# Substitutions in an antibody Fv against a bacterial addiction module antitoxin

The target was a bacterial addiction module antitoxin: MTTISRFDVSEFLDDDELVAEYLTAAMDDENPDVFIGALGDVAKARGIAEIAKASGLGRESLYKSLRGGSKARFETLHKIVQTLGLKMTIVANGPSS

The starting Fv, numbered sequentially along each chain, was: VH: QVQLPESGPRLVKPSETLSLTCSVSGESITSRRSYWTWIRQHPGKGLEWIGNIRYNGKTNYSPSLKTRLTISIDTSKNQFYLRLNSATAADTAVYYCAREQILALSSGALLLIIAVWGQGTTVTVSS VL: DIVMTQSPLSLPVTPGEPASISCRSSQSLLFLHSLNLLDWYLQKPGQSPQLLIYLASNRASGVPDRFSGSGSGTYFTLKISRVEAEDVGVYYCMQGLELPLTFGQGTKVEIK

This is the structural model for those sequences.
Amino acid sequence: MTTISRFDVSEFLDDDELVAEYLTAAMDDENPDVFIGALGDVAKARGIAEIAKASGLGRESLYKSLRGGSKARFETLHKIVQTLGLKMTIVANGPSS
Amino acid sequence: QVQLPESGPRLVKPSETLSLTCSVSGESITSRRSYWTWIRQHPGKGLEWIGNIRYNGKTNYSPSLKTRLTISIDTSKNQFYLRLNSATAADTAVYYCAREQILALSSGALLLIIAVWGQGTTVTVSS
Amino acid sequence: DIVMTQSPLSLPVTPGEPASISCRSSQSLLFLHSLNLLDWYLQKPGQSPQLLIYLASNRASGVPDRFSGSGSGTYFTLKISRVEAEDVGVYYCMQGLELPLTFGQGTKVEIK
């Protein structure tokens, strides 16, 4: 009997450059929940317990902040990104569309 | 430009081990954005995905071949390998190596696509 | 394993005319509510397969715009608006939703 299985994104999130690319691509979506969800995938791949310890956030607080539809403050999301060893950068859009 | 020539014996006797080498050029085999992949094409039939390997040695195998299958990697030679034990006539095929490339989408998905294929090598399993 | 079924298996065409190939999957290929994990490949005579369409409808780099893909869930279509001589070969659909990756049987397109 064949069961439907979802693609497990966490399998590929062991590389900082790919993680940065993944999160950057997710930020291009109009829906901010896409980025929050992607950040949650990265956090799960790297270890929620380790991030909670390093960031000073509780484990349940991390899960709530990284849930779609959450109203996480920017400072919370920024702290999670920093804890992952990543840096947010703003670049100008190119002249062509 | 990435190239993936396959090499190895073209004739394999039944019950023996089918062994192939894929030599990767134009990209390091340690790229974390790639799975290095074996696919075969049976005579008069379509394509069959065999399995893949990542730079760190992690493998995924087709369930139908898993018990006979080993895929390995040698990063110092920029090569990856296929070993298929206990060969039968059903293993006669054109064997391709390929690169499954990770694609990050704005929808928040990571996907694998097979963007680059080797030229293929025919292996016949016959007495 | 997800079974992929193509129709037709043989498609003789006249240059300049449209062509259409269908692909049906045994399970929905819809992922994350919007992504259809279905790719199309062309294997020209004597060559390796090459990617034409990914995610049901996106043309790969360098693929002419006469190729278009559509469909969702379990039923997908590849269309060639006007077939050219260089388009002959075997077309395969492939599902990327779960391992093992699986292909349709192939559709041989040839000039009649």

Every structure and every effect on binding described here came from computational prediction, not from laboratory measurement.

## Trial 1: H:Leu112→Tyr/L:Phe31→Val

H:Leu112, in CDR-H3 of the heavy chain (H:), rested against target Phe7 and Phe12. L:Phe31, in CDR-L1 of the light chain (L:), had no consistent target contact. In this variant, predicted recognition of the target was poorer, so the starting design remained the running best. The complex could not be modelled reliably, leaving the cause unclear.

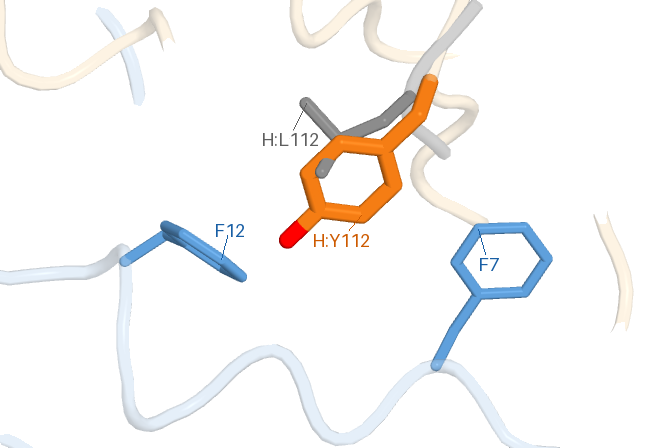
H:Leu112→Tyr near target Phe7 and Phe12, with the old side chain gray, the new one orange and target residues blue. The close-ups each come from a single predicted structure, whose polar contacts are dashed; the text counts only contacts that most of the models share.

## Trial 2: H:Arg32→Lys

H:Arg32, in CDR-H1, lay against target Asp15. The substitution appeared to have essentially no effect on predicted binding and was not kept. Lysine preserved that contact and hydrogen-bonded to the backbone of target Asp14, while H:Arg33 lost touch with target Glu17. Either positive side chain probably suited this acidic loop.

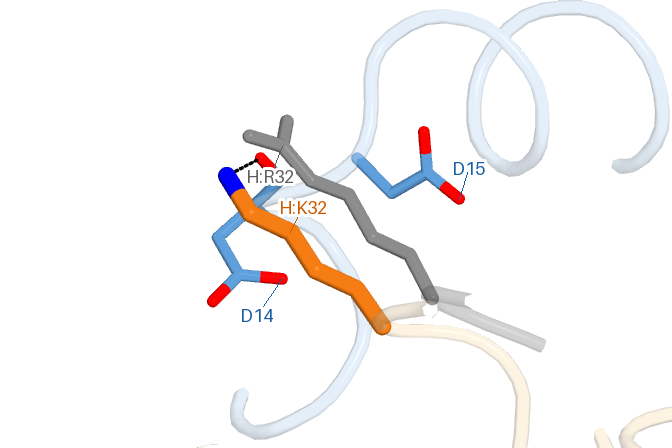
H:Arg32→Lys beside target Asp14 and Asp15.

## Trial 3: H:Ser106→Pro/H:Leu110→Phe

In CDR-H3, H:Ser106 grazed target Ala25, Ala26, Asp28, Asp29 and Val34, while H:Leu110 packed against target Phe7, Val9 and Tyr22. The prediction was that the pair strengthened binding, and it became the running best.

H:Phe110 kept target Val9 and Tyr22 and exchanged Phe7 for Phe12 and Leu13. Proline made only light contact, and H:Arg33 lost target Glu17. The aromatic ring may have filled the hydrophobic patch better, and proline may have stiffened the loop, but neither was tested alone.

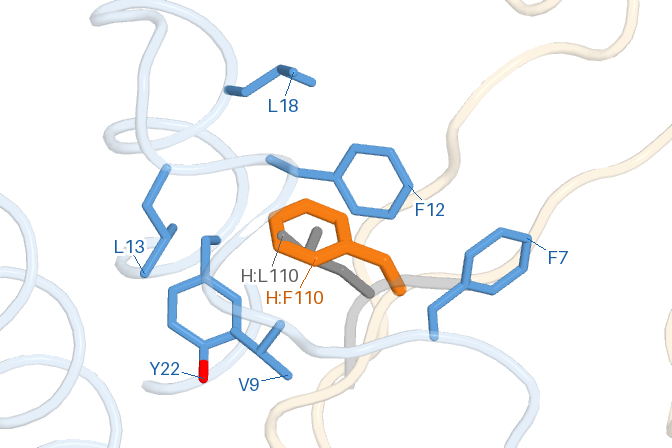
H:Leu110→Phe among target Phe7, Val9, Phe12, Leu13, Leu18 and Tyr22.

## Trial 4: H:Lys58→His/H:Ala109→Met

H:Lys58, in CDR-H2, lay against target Glu11, and H:Ala109, in CDR-H3, brushed target Val9 and Tyr22. Modelled recognition was poorer in this variant, which was dropped. No dependable binding geometry emerged. Losing a positive charge beside the glutamate could have been responsible, as could crowding by methionine.

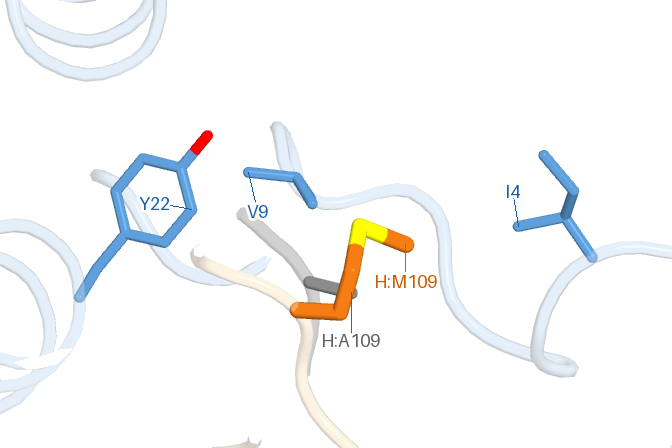
H:Ala109→Met near target Ile4, Val9 and Tyr22.

## Trial 5: H:Ile102→Ala

H:Ile102, in CDR-H3, contacted target Phe12 and Leu18. Shortening it appeared to leave predicted binding about the same, and the running best kept isoleucine. Alanine still reached Phe12 but not Leu18, which suggested that the extra bulk contributed little.

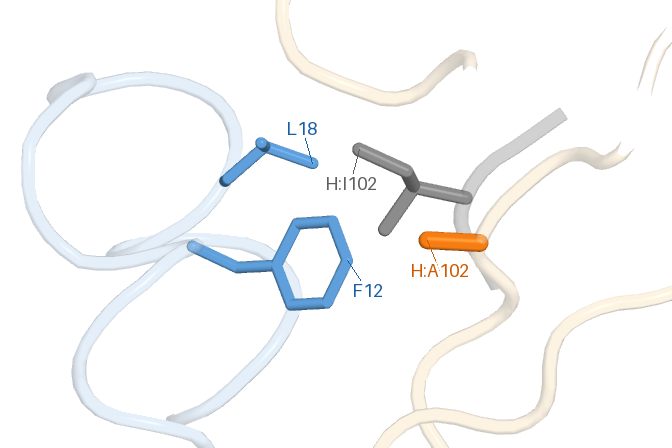
H:Ile102→Ala beside target Phe12 and Leu18.

## Trial 6: H:Arg32→Leu/H:Ala109→Gly

H:Arg32 sat against target Asp15, while H:Ala109 skimmed target Val9 and Tyr22. The pair was expected to weaken binding greatly and was discarded. The Fv could not be placed on the target with any certainty. Leucine removed a charge beside an acidic loop, and glycine may have loosened CDR-H3, but this trial could not separate the two.

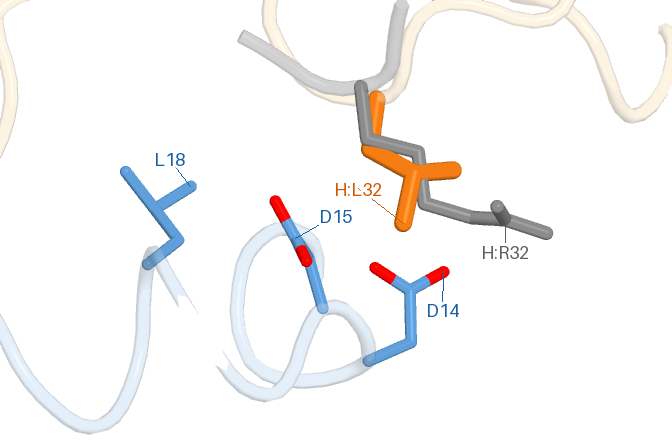
H:Arg32→Leu near target Asp14, Asp15 and Leu18.

## Trial 7: H:Arg32→Leu

The arginine against target Asp15 was now replaced on its own. In the H:Arg32→Leu variant, predicted recognition was far poorer, and the running best stood. Again there was no trustworthy model of the complex. This substitution was enough for a loss like that in trial 6, probably because a purely hydrophobic side chain was a poor partner for exposed carboxylates.

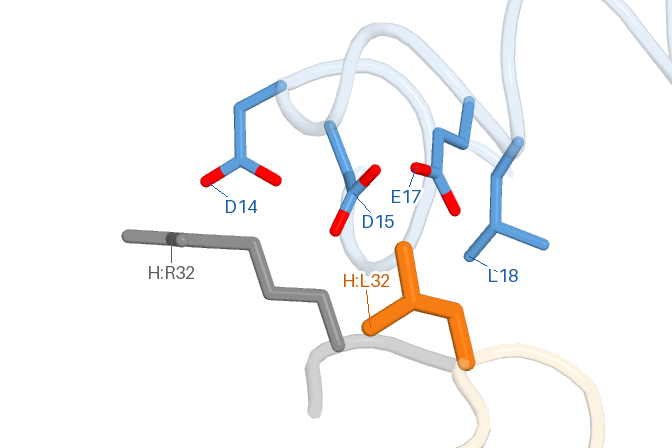
H:Arg32→Leu with target Asp14, Asp15, Glu17 and Leu18.

## Trial 8: H:Leu112→Asn/L:Leu101→Ile

In the running best, H:Leu112 contacted target Arg6 and Phe7 and made a backbone hydrogen bond to Arg6. L:Leu101, in CDR-L3, also leaned on that arginine. The pair appeared to impair modelled binding and was not kept. The structure was too uncertain to interpret, though polar asparagine may have fitted poorly beside Phe7, or isoleucine may have disturbed the packing around Arg6.

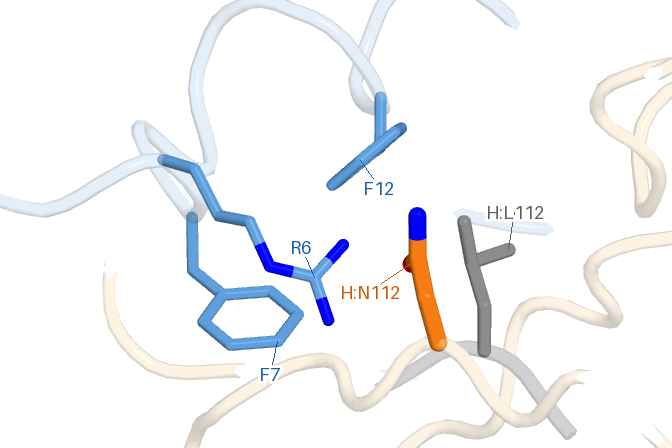
H:Leu112→Asn near target Arg6, Phe7 and Phe12.

## Trial 9: H:Arg54→Tyr/H:Leu112→Glu

H:Arg54, in CDR-H2, formed a salt bridge with target Asp14, hydrogen-bonded to the backbone of Glu11 and touched Phe12. H:Leu112 lay against target Arg6 and Phe7. The prediction was that binding weakened sharply, and both substitutions were dropped. No reliable arrangement was found. Tyrosine could not replace the salt bridge, and glutamate put a charge near an aromatic surface, so either might have contributed.

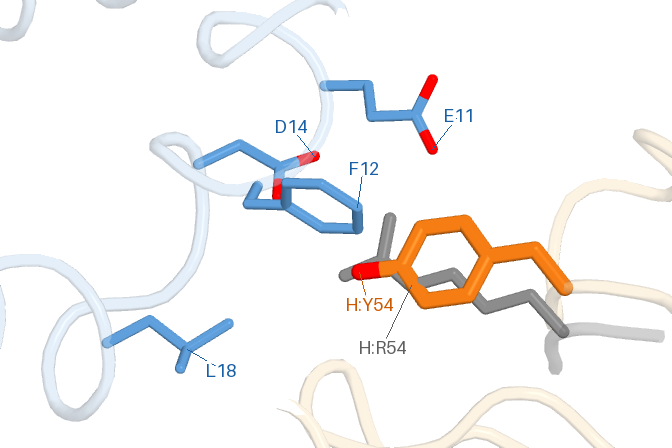
H:Arg54→Tyr near target Glu11, Phe12, Asp14 and Leu18.

## Trial 10: H:Leu105→Val/H:Ser107→Ala

In CDR-H3, H:Leu105 grazed target Ala25, and H:Ser107 grazed target Asp29 and Val34. Computed recognition was better in this variant, which became the running best. The new residues made the same faint contacts, but H:Phe110 now also reached target Leu18. The smaller side chains may together have let the loop settle more favorably.

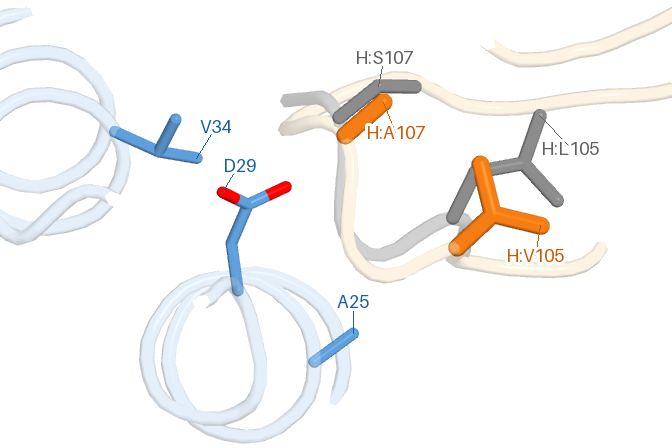
H:Leu105→Val/H:Ser107→Ala beside target Ala25, Asp29 and Val34.

## Trial 11: H:Tyr55→Phe/H:Pro106→Ala

H:Tyr55, in CDR-H2, hydrogen-bonded to target Asp14, and H:Pro106 by now rested on target Asp28 and Asp29. The pair appeared to impair predicted binding and was set aside.

Phenylalanine, lacking the hydroxyl, made no lasting contact, and alanine only brushed target Ala25, Ala26 and Asp29. L:Leu97 gained a backbone hydrogen bond to target Arg6, which seemingly did not offset those losses.

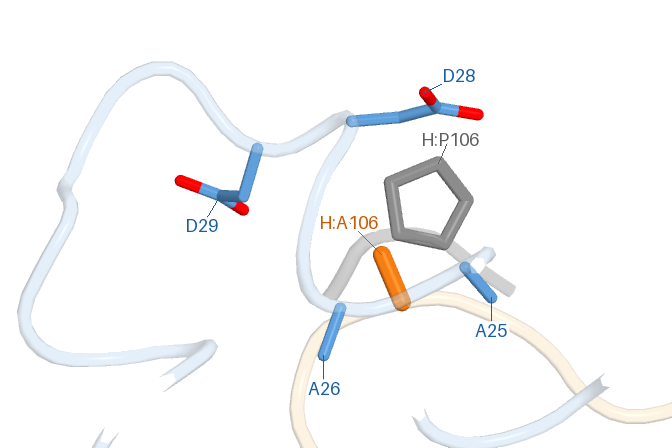
H:Pro106→Ala near target Ala25, Ala26, Asp28 and Asp29.

## Trial 12: H:Leu111→Ile

H:Leu111, in CDR-H3, had no persistent contact with the target. The substitution was expected to strengthen binding and was carried forward. Isoleucine just reached target Phe7, H:Arg32 gained a salt bridge with target Asp15, and H:Ile102 lost target Leu18. With so little direct contact, the benefit may have come from β-branching shaping the loop.

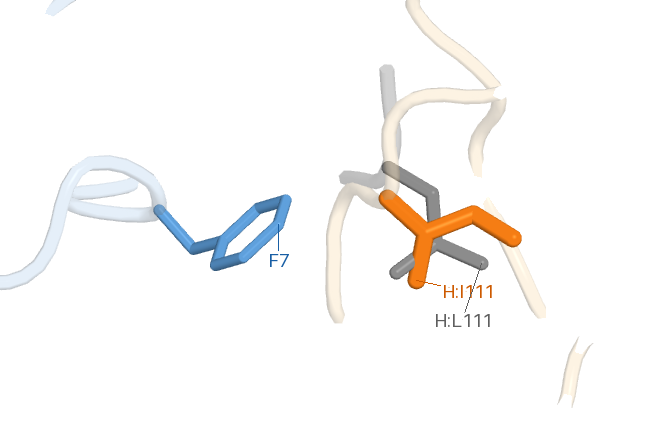
H:Leu111→Ile beside target Phe7.

## Trial 13: H:Ile102→Leu/L:Leu97→Ala

H:Ile102 contacted target Phe12, while L:Leu97, in CDR-L3, skimmed target Arg6 and Phe7. Predicted recognition was poorer in this variant, and it was dropped.

H:Leu102 touched both target Phe12 and Leu18, but L:Ala97 only grazed target Thr3, and H:Arg32 lost its salt bridge to target Asp15. Neither substitution could be singled out, though reaching Leu18 from this position again seemed to count for little.

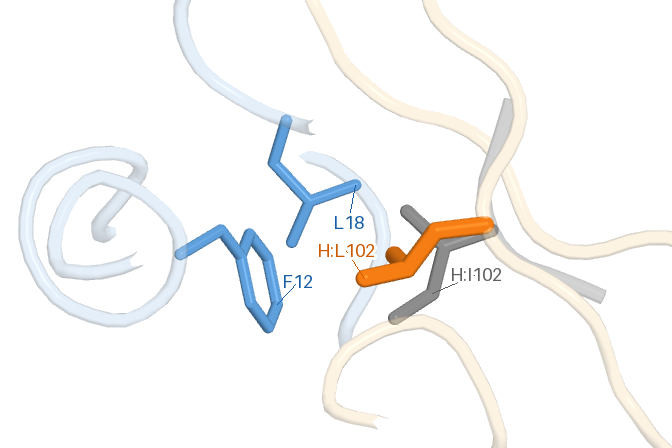
H:Ile102→Leu beside target Phe12 and Leu18.

## Trial 14: H:Pro106→Ser/H:Phe110→Ile

H:Pro106 lay on target Asp28 and Asp29, and H:Phe110 nestled among target Val9, Phe12, Leu13, Leu18 and Tyr22. The prediction was that the pair weakened binding, so the running best stood.

Serine made no stable contact, and isoleucine retained only Val9 and Tyr22. H:Gly108 lost its backbone hydrogen bond to target Tyr22, and H:Arg32 its salt bridge. New packing by H:Arg32, H:Ile102 and H:Ala104 apparently did not compensate. As in trial 3, the ring, the proline or both seemed to matter.

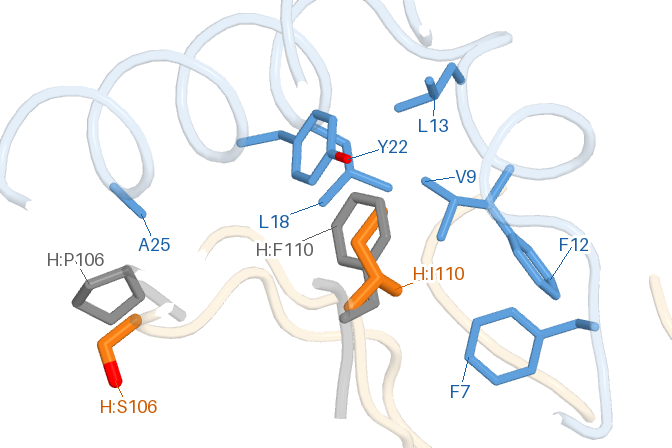
H:Pro106→Ser/H:Phe110→Ile with target Phe7, Val9, Phe12, Leu13, Leu18, Tyr22 and Ala25.

## Trial 15: H:Arg32→Lys/H:Val105→Ile

H:Arg32 formed a salt bridge with target Asp15, and H:Val105 brushed target Ala25. In this variant, modelled recognition was poorer, and neither substitution was kept. Both new residues reproduced the old contacts, which therefore did not explain the decline.

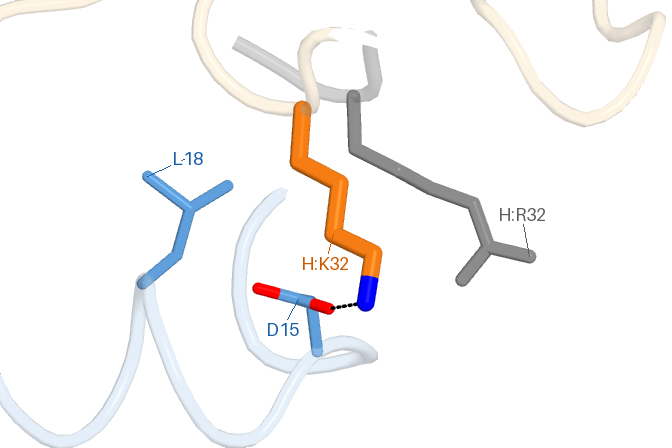
H:Arg32→Lys near target Asp15 and Leu18.

## Trial 16: H:Arg32→Asp/H:Leu112→Glu

H:Arg32 was paired with target Asp15, and H:Leu112 rested against target Arg6 and Phe7. Introducing the two acids appeared to impair predicted binding, and the variant was discarded.

H:Glu112 formed a salt bridge with Arg6 but no longer touched Phe7. H:Asp32 lay against target Leu18 and Asp15, bringing like charges together. That repulsion, the lost packing or both probably outweighed the new bridge.

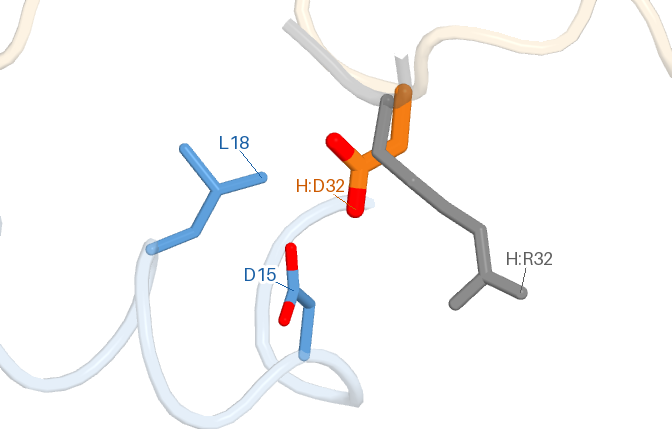
H:Arg32→Asp near target Asp15 and Leu18.

## Trial 17: H:Ile102→Ala/L:Asn58→Lys

H:Ile102 touched target Phe12, whereas L:Asn58, in CDR-L2, had no regular target contact. The pair was expected to strengthen binding and became the running best.

Alanine kept Phe12, and lysine found no steady partner. The H:Arg32 salt bridge moved from target Asp15 to Asp14, and H:Phe110 lost target Leu13. Alanine alone had been neutral in trial 5, so lysine may have helped through longer-range attraction to the target's acidic residues, but the surrounding sequence had changed since then.

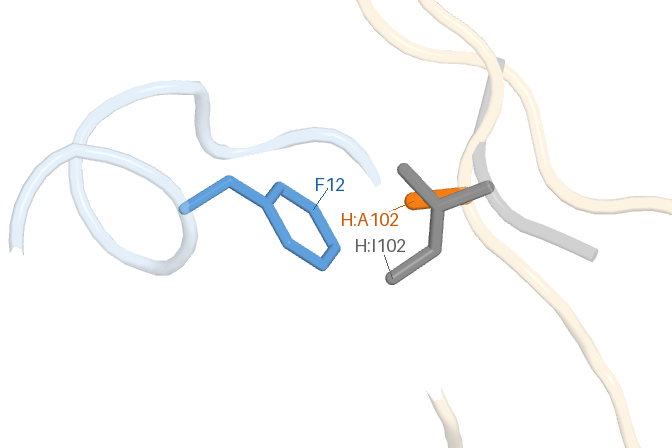
H:Ile102→Ala beside target Phe12.

## Trial 18: H:Val105→Leu/H:Leu112→Ile

H:Val105 skimmed target Ala25, and H:Leu112 now leaned only on target Arg6. Predicted recognition was far poorer in this variant, which was dropped.

H:Leu105 grazed target Ala25 and Ala26, H:Ile112 contacted target Arg6, Phe7 and Phe12, and L:Leu101 also reached Arg6. However, H:Arg32 lost its bridge to target Asp14, and H:Phe110 lost target Leu18. The extra local packing may have come at the expense of the fit elsewhere.

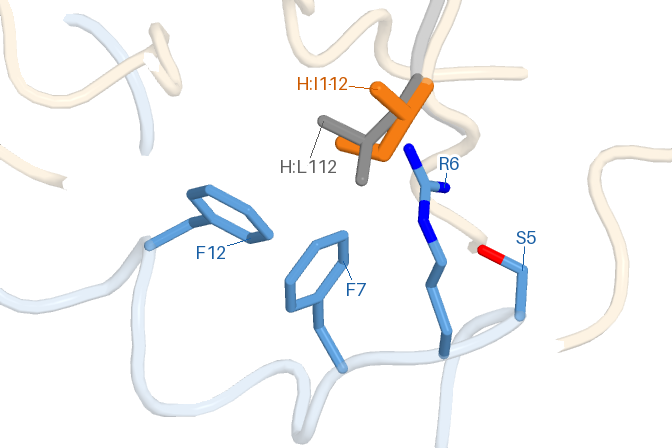
H:Leu112→Ile among target Ser5, Arg6, Phe7 and Phe12.

## The final design and what the target wanted

The best design overall came from trial 17: VH: QVQLPESGPRLVKPSETLSLTCSVSGESITSRRSYWTWIRQHPGKGLEWIGNIRYNGKTNYSPSLKTRLTISIDTSKNQFYLRLNSATAADTAVYYCAREQALAVPAGAFILIIAVWGQGTTVTVSS VL: DIVMTQSPLSLPVTPGEPASISCRSSQSLLFLHSLNLLDWYLQKPGQSPQLLIYLASKRASGVPDRFSGSGSGTYFTLKISRVEAEDVGVYYCMQGLELPLTFGQGTKVEIK

It carried H:Ile102→Ala/H:Leu105→Val/H:Ser106→Pro/H:Ser107→Ala/H:Leu110→Phe/H:Leu111→Ile/L:Asn58→Lys. Its predicted binding was far better than that of the starting Fv, and its interface was modelled with confidence.

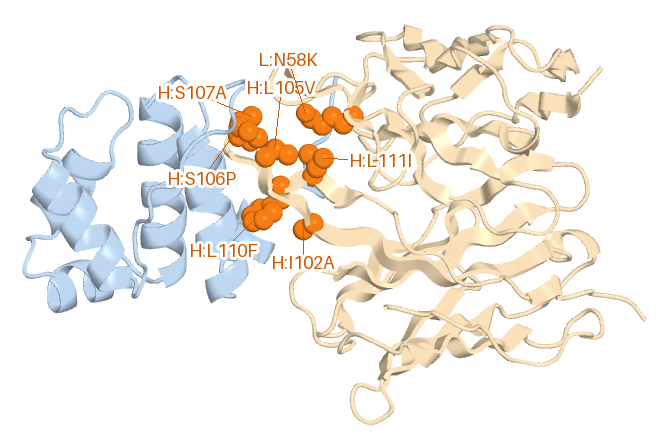
The whole final complex, with the target pale blue, the binder pale orange and side chains that differ from the start as orange spheres.

The predictions favored positive and hydrogen-bonding side chains opposite the target's acids. H:Arg32, H:Arg33 and H:Lys58 formed salt bridges with target Asp14, Glu21 and Glu11, respectively. H:Tyr55 hydrogen-bonded to target Asp14, H:Tyr35 to target Glu11, and H:Arg54 to that glutamate's backbone.

In CDR-H3, they favored aromatic H:Phe110 against target Val9, Phe12, Leu18 and Tyr22, together with H:Pro106 on target Asp28 and the H:Gly108 backbone bonded to Tyr22. Alanine sufficed at H:102, isoleucine was preferred to leucine at H:111, and H:Val105 and H:Ala107 helped as a pair. Target Arg6 was held by H:Glu100, H:Leu112, L:Gly96 and L:Leu99, while hydrophobic L:Phe31 and L:Leu37 covered target Phe7.

The predictions argued most clearly against leucine at H:32. On the weaker evidence of paired substitutions, they also disfavored an acid there, every tested replacement of H:Leu112, and giving up H:Arg54, H:Tyr55, H:Lys58, H:Pro106 or H:Phe110.